The target is a Bacteroides fragilis protein containing a DNA-directed RNA polymerase subunit alpha C-terminal domain, and the sequence used may be only part of it.

Target: MTLEQADEDIPWLTVKLLSLNLLTELNLETRIKNCLRTLGIITVEDLLRYIKRGGGMRCLSGSRNFGAKSCKTLILELEKIGVMDSDGDSQLFKYIE

Starting nanobody: QVQLVESGGGLVQAGGSLRLSCTASGYGFRIISMAWYRQAPGKERELVAAILVLDIIDYADSVKGRFTISRDNTKNTVSLQMDSLKPEDTAVYYCNAIVLDLRTNRFESFWGQGTQVTVSS

Predicted complex (target, then binder):
């Protein structure tokens, strides 16, 4: 068997990850879910678009009730599934307009 | 840095069953998905079944209801239970893992060497 290239693009994985429902699929506190819902953020794609348009992850931590602890929790859950790194960056951003 | 070892292939009569197993070993990665692909002679490699983070499962239409993918996270092992096998299931079956490399924070894809499944009529 001939070995395949390690960096093959996998569009089905990208589609699946971007379409994940943050409110139902992640283990987030109800308070965090409610904040995301208020911002109109339901899917991973919604979140990444919001962050990209807002100039970075810090746009989510603008209120005391969604401050540093809530932001860190969200990043940790997204990191577990490969969506985001510990600095709040994502290789999926290249698919976001 | 990641090695995949498949087992469980072989020869079986139509209507029979086989269970494939694949174990990932190595350091410095987090598994994002594990999948089984197959390739029959003269055909392109095709996805058979995949299991992603959060236990999201996807099957090819041709195997739905007959094949079941499962995983054991304590052993980094994915299995494919293949029931009601047909001659058209004859192929080399490859395990694939897409991992997050914890050093680079990039996705990397790794493939096993393949295991032959042959279904006789």
């Amino acid at each position: 068997m001939t070995l395949e290239q390690a960096d093959e693009d996998i569009p089905w994985l990208t589609v699946k990850l971007l379409s994940l429902n943050l409110l139902t699929e992640l283990n987030l506190e109800t308070r965090i879910k409610n904040c995301l819902r208020t911002l109109g953020i339901i899917t991973v794609e919604d979140l990444l678009r919001y962050i990209k348009r807002g100039g970075g992850m810090r746009c989510l931590s603008g209120s005391r009730n969604f401050g540093a602890k809530s932001c860190k929790t969200l990043i940790l859950e997204l990191e577990k599934i490969g969506v985001m790194d510990s600095d709040g960056d994502s290789q999926l951003f290249k698919y976001i307009e | 840095q990641v090695q995949l070892v498949e087992s469980g292939g072989g020869l079986v009569q139509a209507g029979g069953s086989l269970r494939l197993s694949c174990t990932a070993s190595g350091y410095g990665f987090r598994i994002i998905s594990m999948a089984w692909y197959r390739q029959a002679p003269g055909k392109e490699r095709e996805l058979v079944a995949a299991i992603l983070v959060l236990d999201i499962i996807d099957y090819a239409d041709s195997v739905k209801g007959r094949f079941t993918i499962s995983r054991d996270n304590t052993k980094n092992t994915v299995s494919l239970q293949m029931d009601s096998l047909k001659p058209e299931d004859t192929a080399v079956y490859y395990c694939n893992a897409i991992v997050l490399d914890l050093r680079t924070n990039r996705f990397e894809s790794f493939w096993g060497q393949g295991t032959q499944v042959t279904v006789s009529s």

The target's site spans helical residues, including W12, L13, K16, L17, I81 and Q91, and loop residues such as G82, D85 and D87. Numbering is sequential along each chain, and residues belong to the binder unless assigned to the target. Structures and outcomes alike are computed, without experimental confirmation. Each variant is compared with the template, the best design so far, initially the starting nanobody.

## Variant 1

R30 hydrogen-bonds to the target's E79 backbone, A50 and L52 rest on target W12, and N105 grazes target D85. How does R30F/A50K/L52I/N105T alter the predicted interaction?

Result: It is diminished. No reliable pose emerges, so contacts cannot single out a cause.

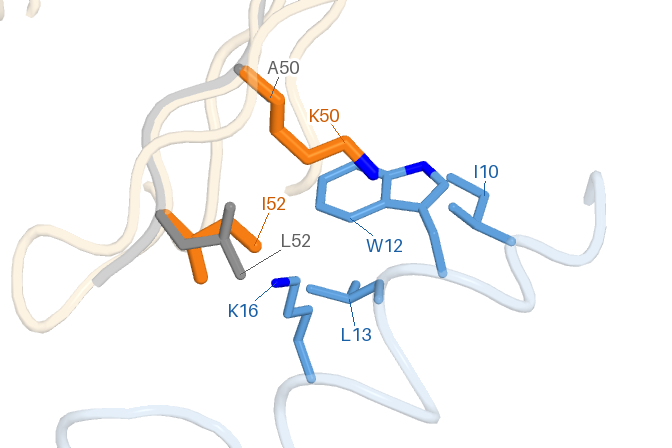
L52I and A50K, overlaid on the template's pose near target W12 and K16, with old side chains gray, new ones orange and target residues blue. Throughout, dashed lines are the polar contacts of just the one model drawn; some don't hold up in repeat predictions, and the text doesn't count them.

## Variant 2

R30 bonds to target E79, S33 brushes target W12, F107 lies against target L13, L17 and Q91, and S109 has no steady partner. What does R30E/S33L/F107P/S109L do to modelled binding?

Result: It erodes binding, and the placement is uncertain. Proline may strip away packing and distort CDR3.

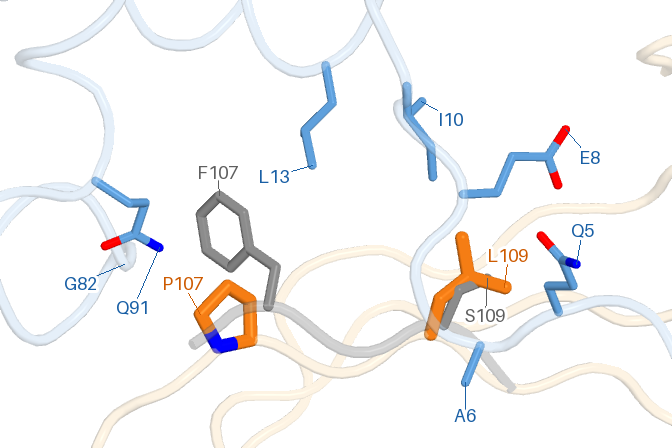
F107P and S109L, overlaid on the template's pose near target I10, L13 and Q91.

## Variant 3

Besides R30's backbone bond, D58 skims target K16, L100 skims target G82 and Q91, and E108 has no lasting contact. Would R30Y/D58G/L100I/E108V hurt the predicted grip?

Result: Yes, it would weaken it. Without a dependable pose, the four effects remain unexplained.

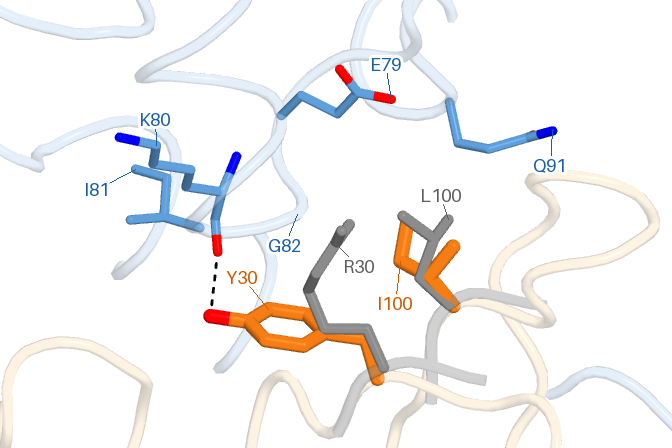
R30Y and L100I near target E79, G82 and Q91.

## Variant 4

F107 covers target L13, L17 and Q91, while S109 is essentially free. Does F107L/S109R retain less predicted affinity than the template?

Result: Yes, it retains less, and no convincing complex forms. Arginine may be too bulky at 109, though its effect is not isolated.

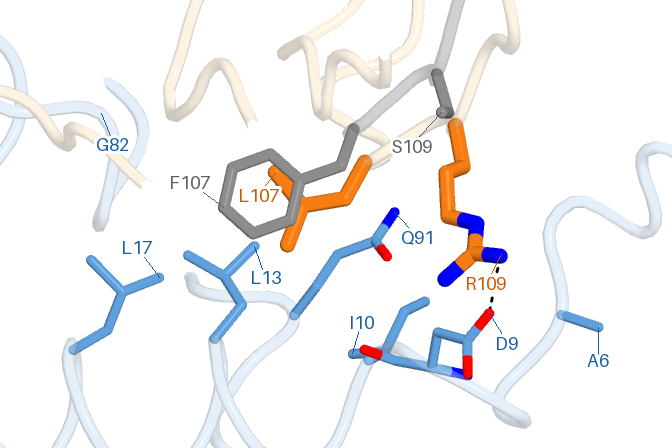
F107L and S109R near target D9, I10 and L17.

## Variant 5

V53 sits against target I81, and D58 only just reaches target K16. How does V53I/D58G change the computed interaction?

Result: It is diminished, with no trustworthy pose. Isoleucine could crowd the contact, or glycine could loosen CDR2 while removing a charge.

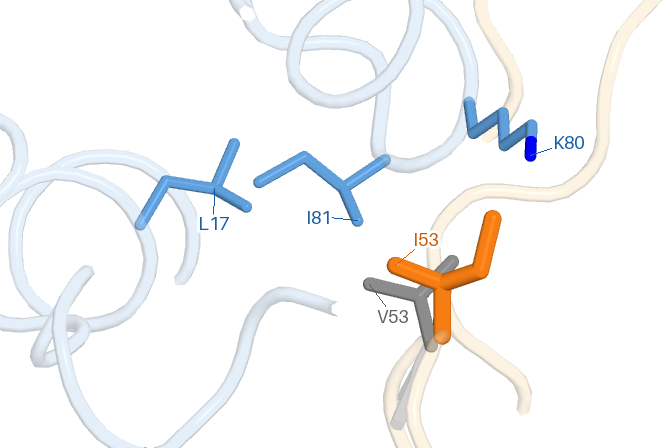
V53I near target L17, K80 and I81.

## Variant 6

R30 bonds to target E79, A50 meets target W12, L100 grazes target G82, and F107 covers target L13 and L17. How does R30E/A50L/L100F/F107L affect predicted binding?

Result: It erodes binding, and the pose is unresolved. Glutamate cannot donate arginine's hydrogen bond and leucine may overfill position 50, but both explanations are tentative.

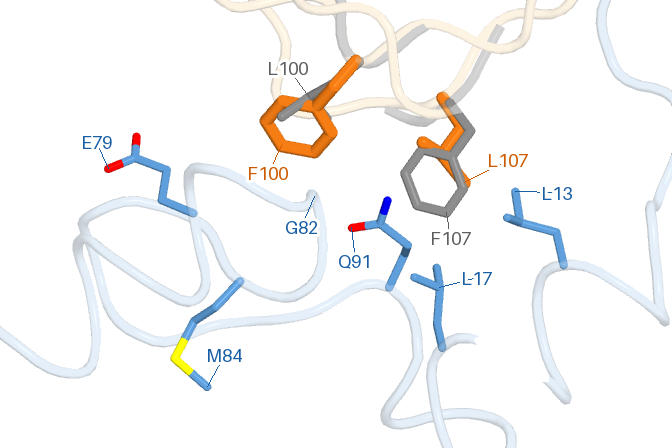
F107L and L100F, overlaid on the template's pose near target L17, G82 and Q91.

## Variant 7

L52 contacts target W12, L13 and K16, and N105 lightly touches target D85 and Q91. Would L52F/N105R hurt the modelled grip?

Result: No, it would improve it greatly, and this becomes the template. F52 keeps target W12 and K16. R105 forms salt bridges with target D85 and D87, and both it and F107 gain backbone hydrogen bonds with target Q91. A long cation suits that acidic loop and plausibly anchors CDR3, although L52F may contribute too.

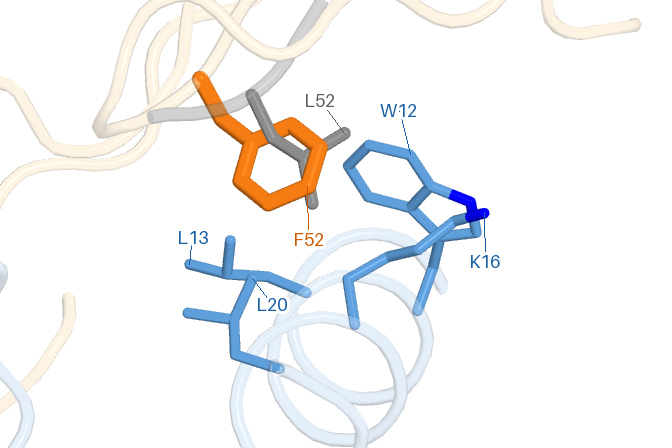
L52F near target W12, L13 and K16.

## Variant 8

F52 leans on target W12 and K16, and V53 on target I81. Does F52W/V53L retain less predicted affinity?

Result: Yes, far less, with no credible pose. Enlarging two neighbors at once may exceed the room available to CDR2.

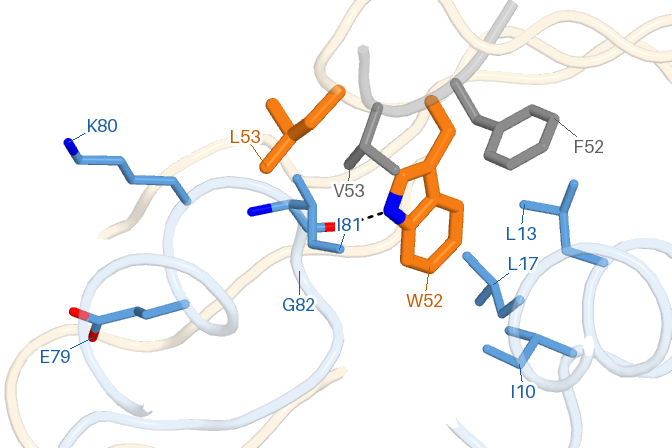
F52W and V53L near target L13, L17 and I81.

## Variant 9

I32 contacts target L13, R106 lies near the like-charged target K94, F107 spans target I10, L13, L17 and Q91, and E108 grazes target I10. How does I32T/R106L/F107L/E108F alter the computed interaction?

Result: It is sharply diminished, and the binder cannot be placed reliably. Reduced nonpolar surface at 32 and 107 together may outweigh any relief of charge repulsion.

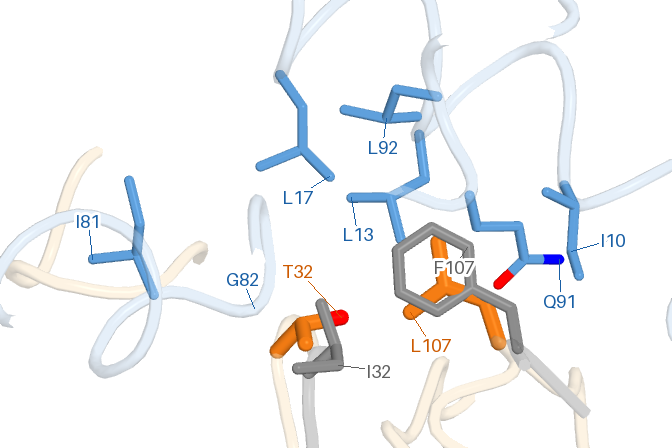
F107L and I32T near target L13, L17 and Q91.

## Variant 10

R30 bonds to target E79, A50 and F52 flank target W12, and I56 brushes target L20 and E25. What does R30K/A50P/F52Y/I56M do to predicted binding?

Result: It erodes binding. K30 bonds to the target's E79 and K80 backbones, P50 keeps target W12, Y52 adds target L13, and M56 settles on target L20. However, I98 loses target D9 and F107 loses target L13. The contacts do not clearly explain the decline.

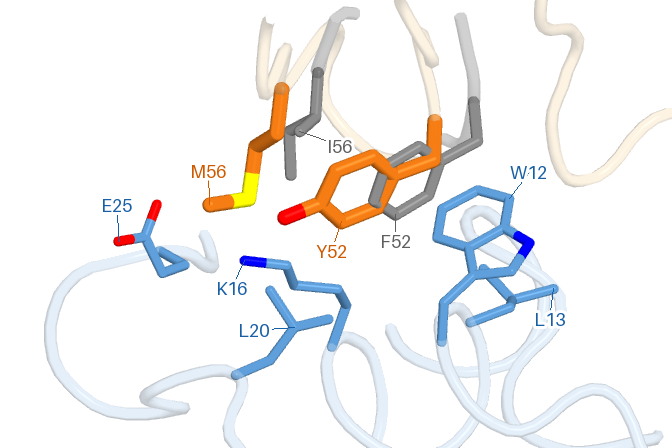
F52Y and I56M near target W12, K16 and L20.

## Variant 11

R30 holds the target's E79 backbone, and F107 contacts target I10, L13, L17 and Q91. Would R30M/F107Y hurt the predicted grip?

Result: No, binding should hold about steady, and the template stays. The pose shifts: M30 lies along target K80, I81 and G82, and Y107 hydrogen-bonds to the target's G82 backbone. Y107 gives up target I10 and Q91, and R105 loses its bridge to target D87, so gains and losses may cancel.

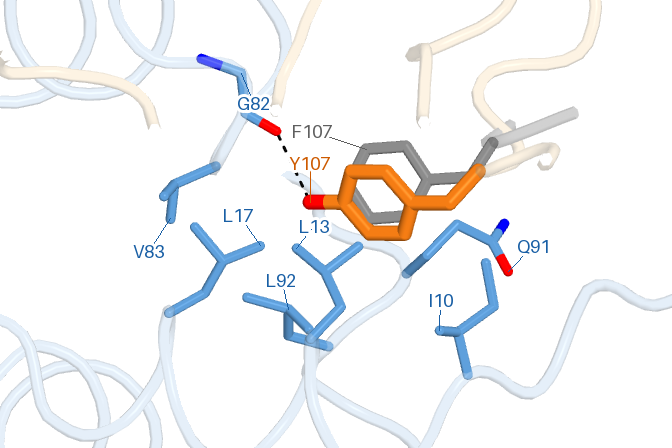
F107Y near target L17, G82 and L92.

## Variant 12

I32 rests on target L13, and F52 on target W12 and K16. Does I32M/F52I retain less computed affinity?

Result: No, it holds more and becomes the template, with R105 carried forward. M32 reaches target L17 and G82, while I52 contacts target W12 and L13. D58 now packs against target W12, and L54 against target L20. Flexible methionine and compact isoleucine may together let the loops seat more closely.

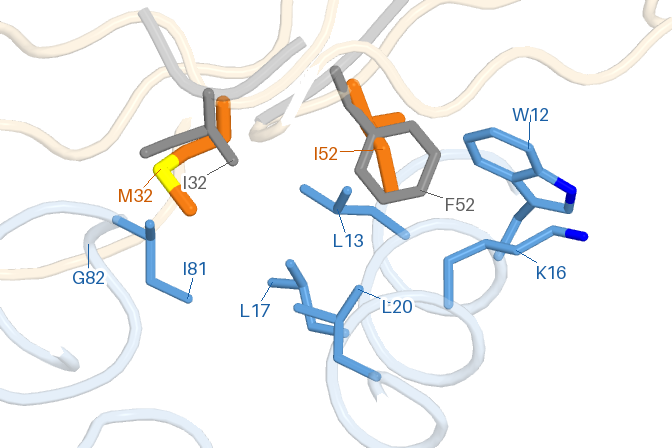
I32M and F52I near target W12, L13, L17 and G82.

## Variant 13

R30 bonds to target E79, D58 forms a salt bridge with target K16, I98 covers target D9, I10 and L13, and R106 skims target Q91. How does R30N/D58G/I98P/R106N alter the modelled interaction?

Result: It is greatly diminished, leaving no dependable pose. Removing the charge at 58 and forcing proline into a central packing position are both plausible causes.

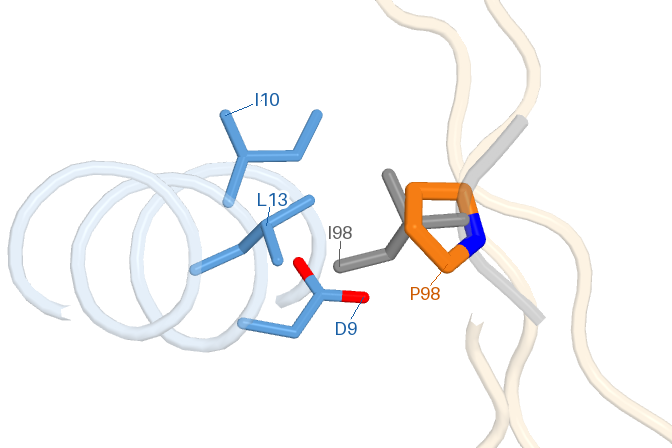
I98P, overlaid on the template's pose near target D9, I10 and L13.

## Variant 14

R106 grazes target Q91, and F107 contacts target I10, L17, Q91 and L92. How does R106K/F107L change predicted binding?

Result: It leaves binding roughly as is, and the template stays. K106 has no steady partner, and L107 keeps only target I10 and Q91. New contacts elsewhere, including S33 with target L13 and R45 with target A6, may compensate. The ring at 107 appears dispensable in this setting.

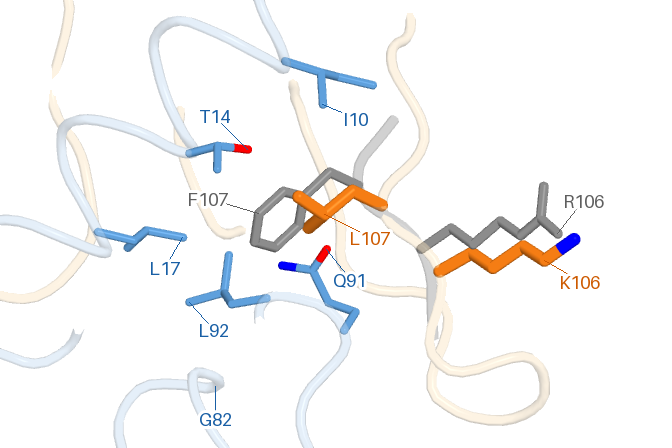
F107L and R106K near target I10, L17 and Q91.

## Variant 15

I52 meets target W12 and L13, D58 pairs with target K16, R106 brushes target Q91, and F107 spans target I10 to L92. Would I52T/D58N/R106K/F107I hurt the computed grip?

Result: Yes, it would weaken it severely, and no pose is convincing. R106K is tolerated in variant 14, so the likelier causes are polarity at 52, lost charge at 58 or branching at 107.

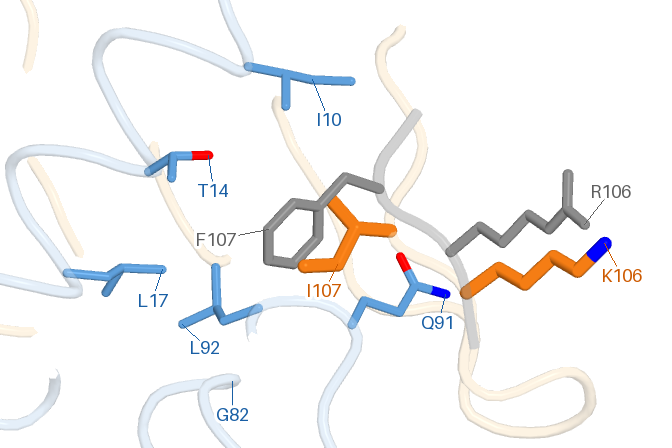
F107I and R106K near target I10, L17 and Q91.

## Variant 16

R30 bonds to target E79, D58 pairs with target K16, R106 skims target Q91, and F107 contacts target I10, L17, Q91 and L92. Does R30M/D58E/R106E/F107Y retain less predicted affinity?

Result: No, it holds more and becomes the template. M30 packs against target I81 and G82, E58 preserves the salt bridge, and E106 lies against target Q91. Y107 adds target T14 and a hydrogen bond to the target's G82 backbone. R30M/F107Y is neutral in variant 11, so the gain may depend on the glutamates or on M32 and I52.

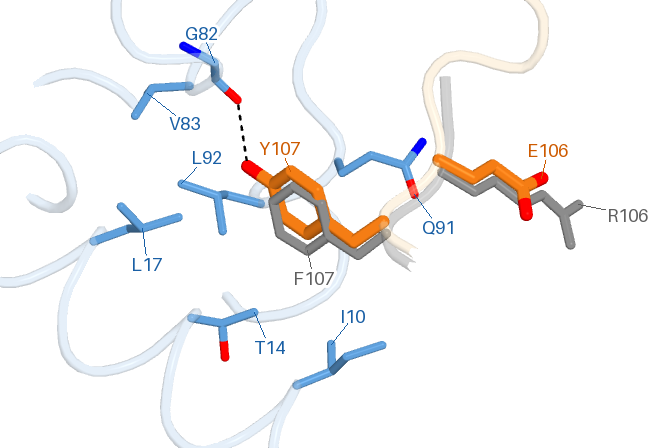
F107Y and R106E near target T14, G82 and Q91.

## Variant 17

S33 lightly touches target L13, while S109 hydrogen-bonds to target D9 and contacts target I10. How does S33T/S109I alter the predicted interaction?

Result: It is greatly diminished. T33 makes only glancing contacts, and I109 meets target D9 and I10 without the hydrogen bond. A50, I52 and M32 lose target W12, L13 and I81, respectively, suggesting that added bulk unseats the binder.

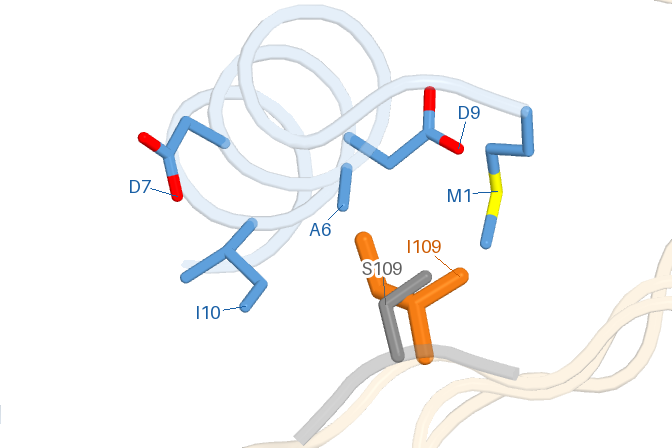
S109I near target A6, D9 and I10.

## What the target wants

The best design is variant 16, which carries R30M/I32M/L52I/D58E/N105R/R106E/F107Y. It has a confidently modelled interface and far stronger predicted binding than the start.

Final nanobody: QVQLVESGGGLVQAGGSLRLSCTASGYGFMIMSMAWYRQAPGKERELVAAIIVLDIIEYADSVKGRFTISRDNTKNTVSLQMDSLKPEDTAVYYCNAIVLDLRTREYESFWGQGTQVTVSS

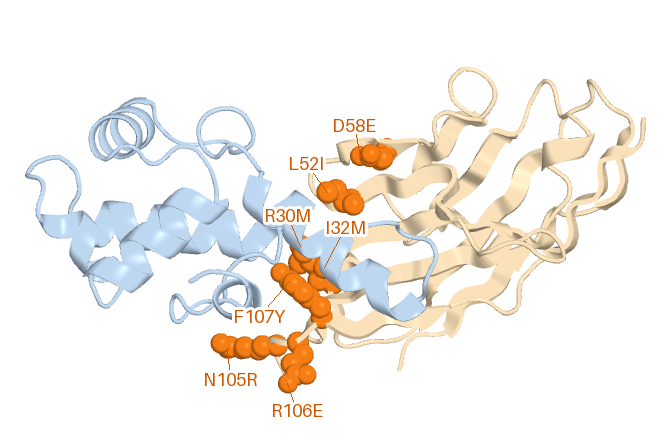
The final complex, with the target pale blue, the binder pale orange and side chains that differ from the start as orange spheres.

The predictions favor a nonpolar core: M30, M32, V53 and L54 around target I81, A50 and I52 against target W12, and I98 over target I10 and L13. Y107 adds packing and a hydrogen bond to the target's G82 backbone, although phenylalanine also serves.

Around that core, they favor complementary polar groups: arginine at 105 for target D85 and D87, an acid at 58 for target K16, and serine at 109 for target D9.

They disfavor enlarging 33, 50, 53 or 109, removing the charge at 58, placing tryptophan or threonine at 52, and putting proline at 98 or 107. Each of these appears only alongside other mutations, so its individual cost remains an inference.